A nanobody against a GIY-YIG nuclease family protein from Rhizobium lentis

The target, a Rhizobium lentis GIY-YIG nuclease family protein, had this sequence: MSGFVYMMSDKPRGVIYTGVTSDLQGRVWEHGNKIHKGFTEKYRAKNLVWFESHPNIVLAIQREKSLKRYLREWKIKLVEELNPIWMDLYERIDEIENVYRPHENTRQWSDYN

The binder, a nanobody, began with this one: QVQLVESGGGLVQAGGSLRLSCAASGSNISFINMGWYRQAPGKQREVVATSIGRVIKAYADSVKGRFTISRDNDKNTVDLQMNNLKPEDTADYYCRAVHKDYNYEYYTYWGQGTQVTVSS

Computed backbone of the complex, before any changes:
Amino acid sequence: MSGFVYMMSDKPRGVIYTGVTSDLQGRVWEHGNKIHKGFTEKYRAKNLVWFESHPNIVLAIQREKSLKRYLREWKIKLVEELNPIWMDLYERIDEIENVYRPHENTRQWSDYN
Amino acid sequence: QVQLVESGGGLVQAGGSLRLSCAASGSNISFINMGWYRQAPGKQREVVATSIGRVIKAYADSVKGRFTISRDNDKNTVDLQMNNLKPEDTADYYCRAVHKDYNYEYYTYWGQGTQVTVSS
């Protein structure tokens, strides 16, 4: 089952909420429609400004826990590497490939030449 | 090693057009973002236009409707068509590309810059 780690914000370099889900479109819709009480509803952080897809939800949960310990400036850097304009990505989720791929040992071929 | 090579800058009269080009040399790397920034004398570098993922194009408000970014993912090139140029567009223009490897590592590459001067 695929997983997504994502960040919501209210404006460029504004508040940042980090979350994880197996259904990115549904969860972001819920944030925008105030279905869940919490940070995004309190600070009106309704824009999807960054996300990362993972091959399974366990990897996504591990990543999300790590990102929640990031300094604010590190989260801003992550967003701006993908999305320097802080546009809302919600309507374009299917057009973005920001995937985690497991490490591959591609050096084996060059090591034996 | 990835190197970004810009071209197409120069002197142009207000109302004119220029096309900037950027290519990633010696690379078979897929970039999650390619785009253009600019820096005018005495100002901070700012994003002008960016191509997010495969097809998404985003623009700074100051250039919307005048500038068009286009990207060829097979050739790892990104171009900026600049129409209806204004003196305030005068700046050094820099190509930026971002690669994400398998271990969550992001690698950001910048070109050397190309000068655009728009005269009245």

The site combined the target's hydrophobic L82, P84, I85, M87 and I96 with acidic residues such as E52, E81 and E95. The nanobody met it with its CDR loops and part of its framework. Numbering runs sequentially along each chain, without an antibody scheme.

Every structure and outcome here was computed, and none was measured in an assay. Each trial mutated the binder's parent sequence, meaning the best design up to that point, and was compared with it.

Trial 1 was Y59E+Y104H, and according to the prediction it bound far worse. In CDR3, Y104 had rested against target E52, H54, R63 and Y100 and hydrogen-bonded to H54, while Y59 in CDR2 had only grazed target I85. The variant had no reliable pose. Losing the tyrosine at 104 seemed the likelier cause, but the mutations were not tested separately.

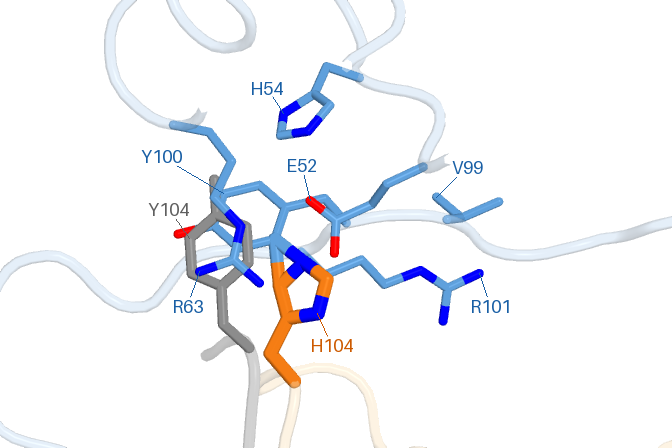
Y104H is shown near target E52, H54, R63 and Y100, with the old side chain gray, the new one orange and target residues blue. Throughout, dashed lines are the polar contacts of just the one model drawn; only those that persist from model to model count as bonds in the text.

Trial 2, R54Q, was classed as strongly reducing predicted affinity. This CDR2 arginine had only brushed target E97, yet with glutamine the binder could not be placed with confidence. Perhaps its positive charge mattered near such an acidic surface.

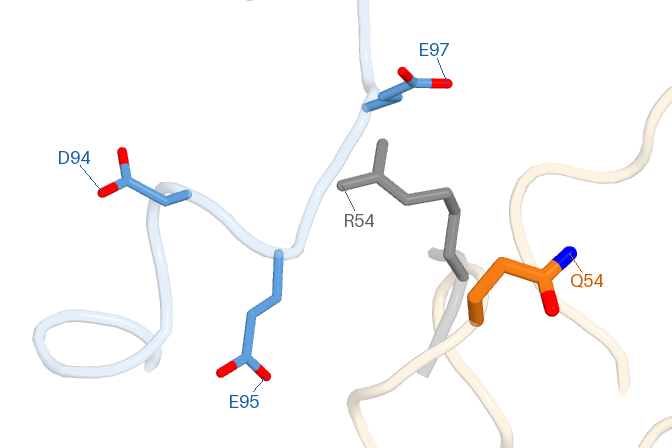
R54Q is overlaid on the parent's pose, beside target D94, E95 and E97.

When trial 3 introduced G53H, modelled binding weakened sharply. G53 in CDR2 had made glancing contact with target E95, and no convincing complex emerged with histidine. The loop may have needed glycine's small size or its backbone freedom.

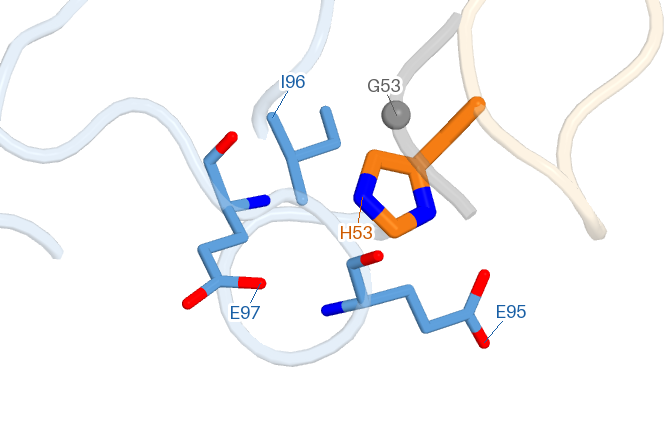
G53H is shown with target E95, I96 and E97.

In trial 4, I52F greatly lowered predicted binding. I52 in CDR2 had nestled among target L82, N83, M87 and I96, and phenylalanine left the pose uncertain. Both side chains are hydrophobic, which suggested that shape mattered and that a rigid ring fitted poorly.

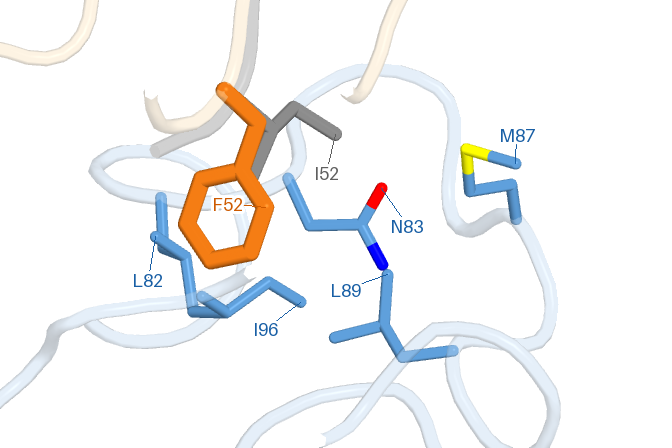
I52F is overlaid on the parent's pose, among target L82, N83, M87 and I96.

Trial 5, V55S, was predicted to bind better. Valine in CDR2 had leaned on target E95, and serine hydrogen-bonded to it instead, plausibly because a hydroxyl suits an acidic neighbor better than a hydrocarbon does. The binder also gained a hydrogen bond between the backbones of its R54 and target E95, and another from its Y106 to target N98, although its I52 lost contact with target M87. This variant became the parent sequence.

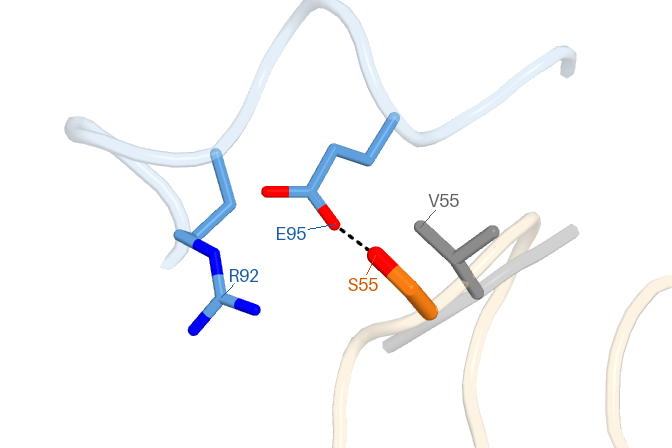
V55S is shown beside target R92 and E95.

Trial 6, I32A, counted as a large loss of computed affinity. I32 in CDR1 had lain against target L82 and N98, and the alanine variant had no dependable pose. A methyl group was probably too short to cover that surface.

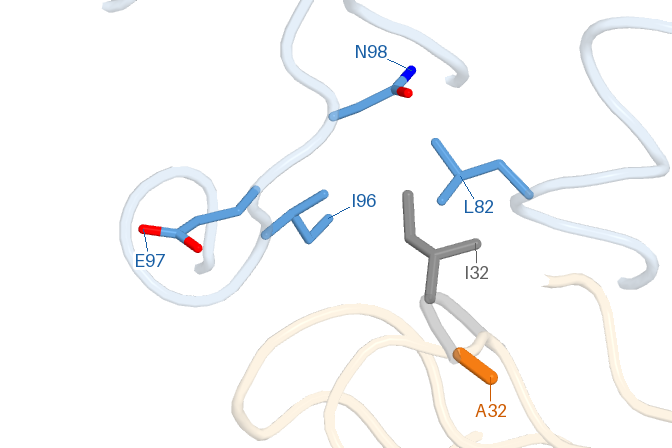
I32A is overlaid on the parent's pose, near target L82 and N98.

With A58Y introduced in trial 7, predicted binding became far weaker. The small A58 in CDR2 had sat against target I85. With tyrosine the complex was poorly defined, perhaps because the ring found no room there.

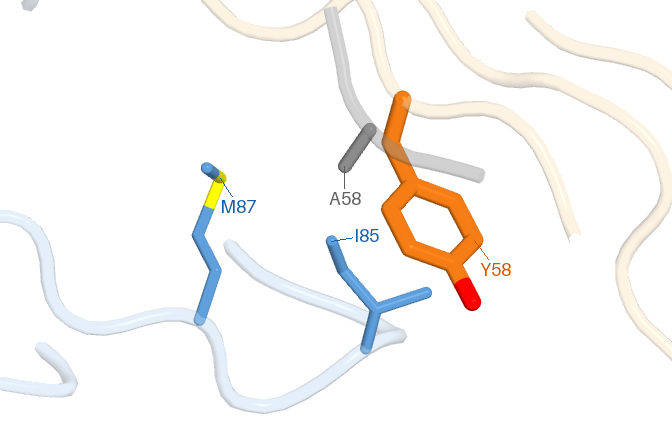
A58Y is shown with target I85 and M87.

In trial 8, Y102E lowered modelled binding. Y102 in CDR3 had rested on target R101. Glutamate might have paired with that arginine, but it made no lasting target contact. A new hydrogen bond from binder S55 to target R92 apparently did not make up for the lost ring.

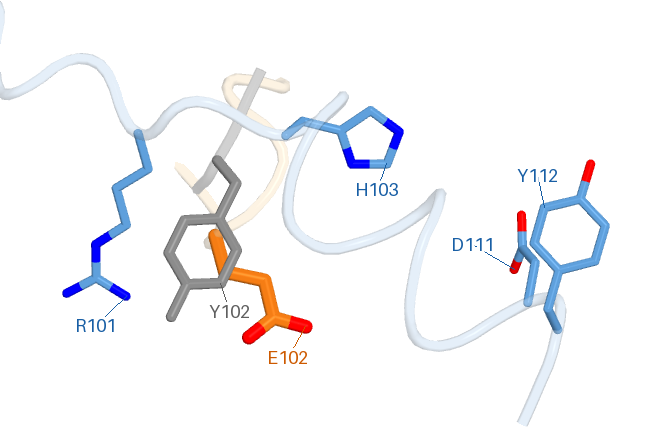
Y102E is shown near target R101, H103, D111 and Y112.

Trial 9 was I52Y+N103F, which by the prediction bound far worse. Binder I52 had contacted target L82, N83 and I96, whereas N103 in CDR3 had only skimmed target Y100, R101 and H103. No trustworthy pose remained. This echoed the earlier aromatic substitution at 52, though N103F could have contributed.

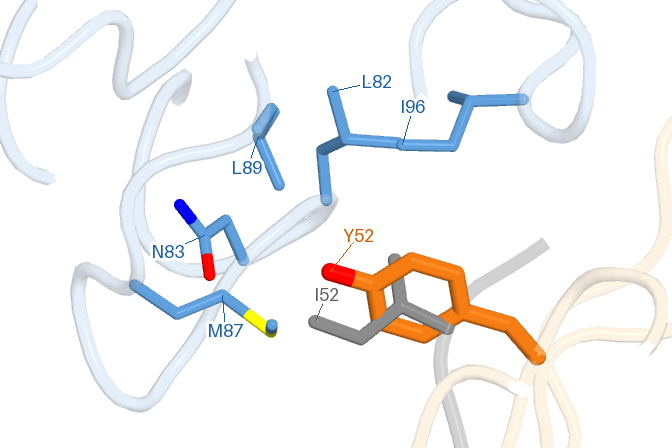
I52Y is shown among target L82, N83, M87 and I96.

Trial 10, I56K+D101I, was classed as sharply reducing predicted affinity. I56 in CDR2 had fitted against target M87, R92, E95 and I96, while D101 in CDR3 had no stable target partner. The variant could not be reliably positioned. Lysine may have been unwelcome in a partly hydrophobic spot beside an arginine, but its effect was not isolated.

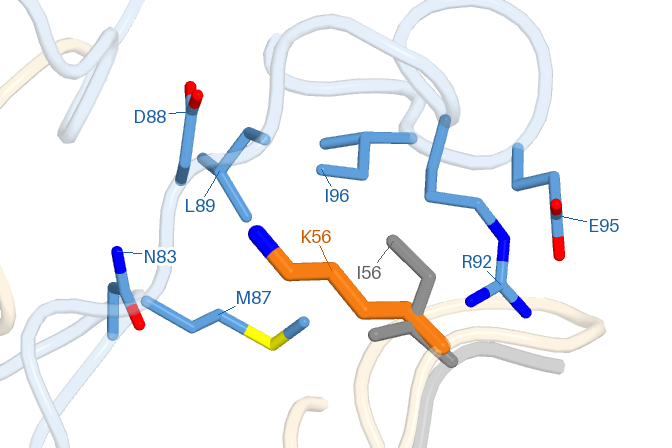
I56K is overlaid on the parent's pose, near target M87, R92, E95 and I96.

When trial 11 brought in Y59H+Y104W, computed binding fell steeply. Binder Y59 had lightly touched target I85, and binder Y104 had lain against target E52, H54, R63 and Y100. The new pose was uncertain. Tyrosine may have fitted 104 better than either histidine or tryptophan, but both tests also changed 59.

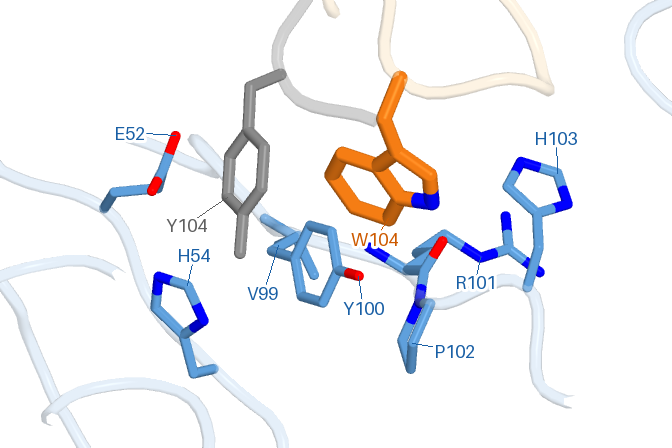
Y104W is overlaid on the parent's pose, beside target E52, H54 and Y100.

In trial 12, I52S+V98Q lowered predicted binding by a wide margin. Binder I52 had been seated against target L82, N83 and I96, and V98 in CDR3 had just reached target E81. No credible complex formed. Serine could have underfilled a space that rings overfilled, although V98Q clouded that reading.

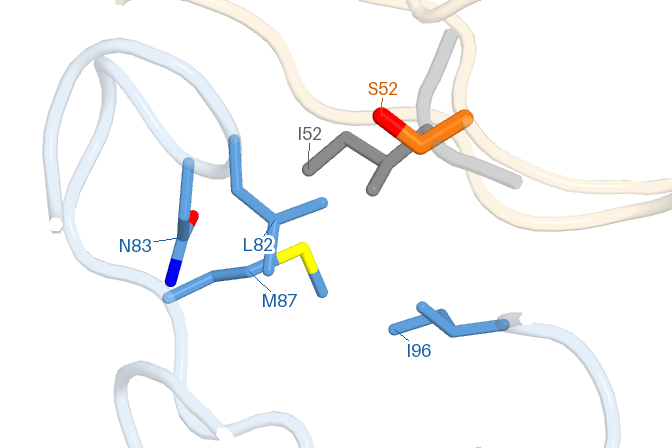
I52S is overlaid on the parent's pose, among target L82, N83, M87 and I96.

Trial 13, Y106I, was predicted to bind about as well as the parent sequence. Y106 in CDR3 had hydrogen-bonded to target W50 and N98 and contacted L78 and E81; isoleucine kept only the E81 contact. Binder R96 and T108 lost their salt bridge and hydrogen bond to target E81, and binder I32 parted from target N98. Gains elsewhere may have compensated: binder I52 met target M87, binder V98 met target E81, and binder R54 formed a salt bridge with target E97. The mutation was not kept.

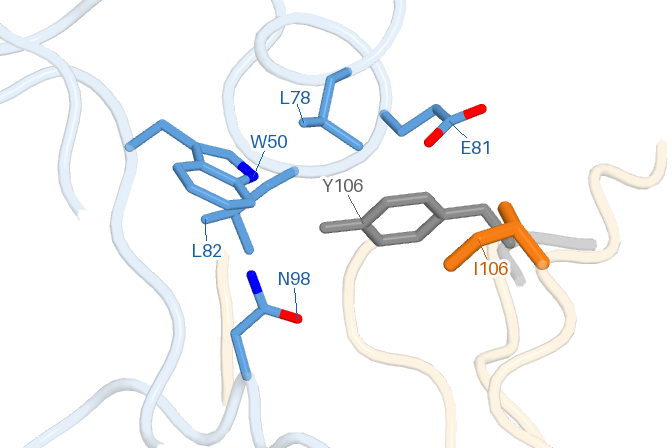
Y106I is shown with target W50, L78, E81 and N98.

Trial 14, S55E, registered as a large drop in predicted affinity. Serine had hydrogen-bonded to target E95, and glutamate gave no reliable pose. Charge repulsion would fit the whole series here, with a hydroxyl favored, valine tolerated and an acid strongly disfavored.

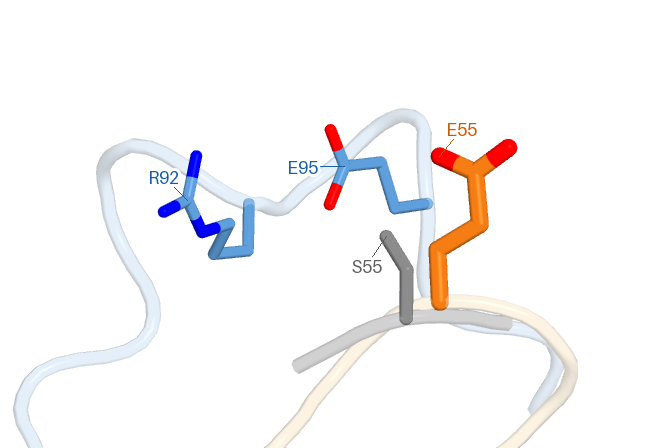
S55E is shown beside target R92 and E95.

When trial 15 introduced S30N+I56V, modelled binding improved. In CDR1, S30 had lacked a steady target contact, and asparagine just brushed target E97. Binder V56 kept isoleucine's contacts with target M87, R92, E95 and I96. Binder V98 settled against target E81, while binder I32 lost target N98 and binder R54 lost its backbone hydrogen bond to target E95. These contacts did not clearly explain the gain, and neither mutation could be credited alone. Both joined V55S in the parent sequence.

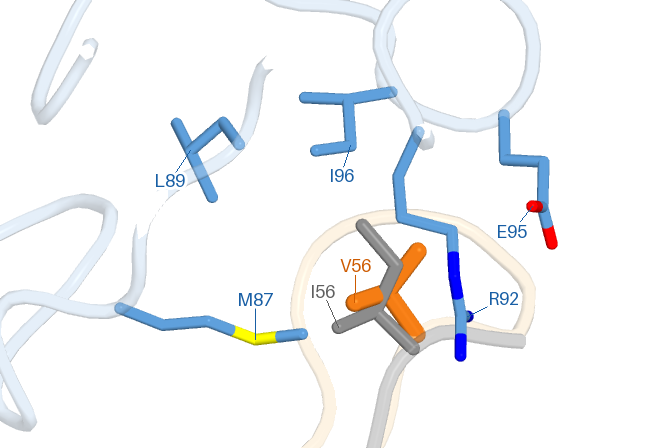
I56V is shown among target M87, R92, E95 and I96.

In trial 16, K100V raised predicted binding. K100 in CDR3 had made a salt bridge to target E52 and a hydrogen bond to N98; valine instead rested on target V99. Binder I32 regained target N98. Binder Y104 hydrogen-bonded to the backbone of target S53 while leaving R63 and Y100, and binder Y102 left target H103. Hydrophobic contact and a resettled loop may have outweighed the lost polar bonds, which must compete with water. K100V was carried forward.

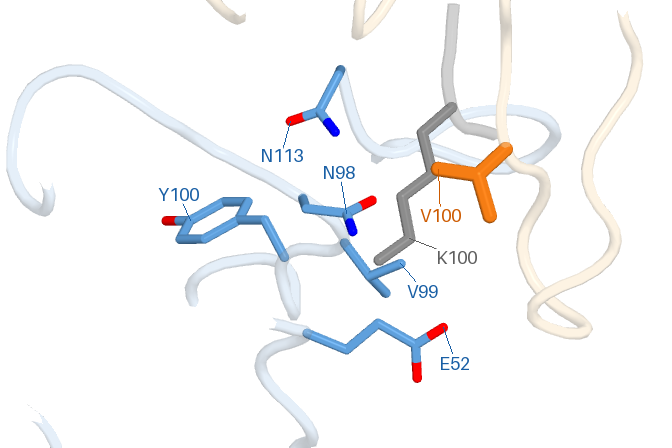
K100V is shown near target E52, N98 and V99.

Trial 17 was Y102I+Y106H, and according to the prediction it bound far worse. Binder Y106 had hydrogen-bonded to target E52 and N98 and pressed against E52, L78 and E81, whereas histidine only grazed E81 and N98. Binder position 102 lost its faint contact with target W109. The pose shifted: binder I32 left target N98, and binder Y104 traded target E52 and S53 for R101. Because isoleucine had been tolerated at 106, losing tyrosine there was not a sufficient explanation. Histidine itself, Y102I or the changed parent could have mattered, and neither mutation was kept.

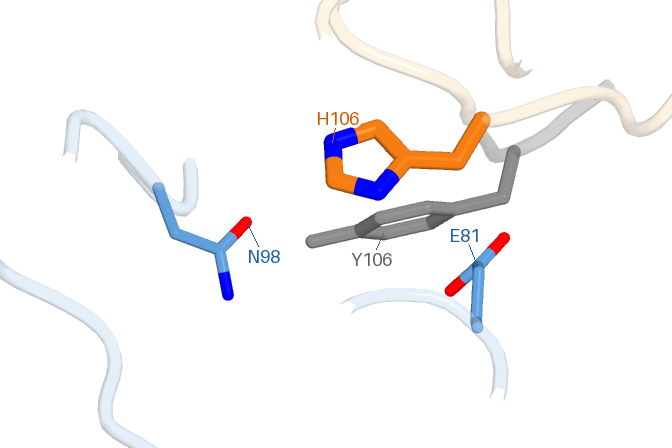
Y106H is shown near target E81 and N98, with the old binder overlaid on the new pose.

The best design was therefore that of trial 16, S30N+V55S+I56V+K100V, with a confidently modelled interface and far better predicted binding than the start. Its sequence was: QVQLVESGGGLVQAGGSLRLSCAASGSNINFINMGWYRQAPGKQREVVATSIGRSVKAYADSVKGRFTISRDNDKNTVDLQMNNLKPEDTADYYCRAVHVDYNYEYYTYWGQGTQVTVSS

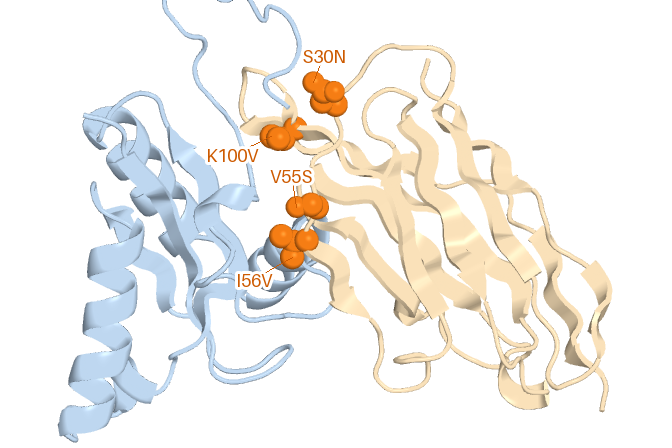
The whole final complex is shown with the target pale blue, the binder pale orange and the side chains that differ from the start as orange spheres.

So what did this target want from a binder? The predictions favored compact, mostly hydrophobic side chains over its nonpolar patch. Binder I32 and I52 covered target L82, binder V56 met target M87 and I96, and binder Y37, V47, T50 and A58 lay along target P84 and I85. At the acidic edge, they favored glycine at binder 53, arginine at 54 and serine at 55. In the final model, R54 paired with target E97 and again made its backbone hydrogen bond to target E95, which was also the partner of binder S55.

In CDR3, the predictions favored valine over lysine at 100, facing target V99. Binder Y104 lay against target E52 and H54, binder R96 hydrogen-bonded to the backbone of target E80, and binder V98, Y106 and T108 gathered around target E81, with isoleucine tolerated at 106 in an earlier parent. They argued against rings at binder 52, 53 and 58, trimming 32 to alanine, swapping R54 for glutamine, and acids at 55 or 102. Serine at 52, lysine at 56, histidine at 106 and replacements for Y104 also looked unfavorable, though each was seen only alongside another mutation.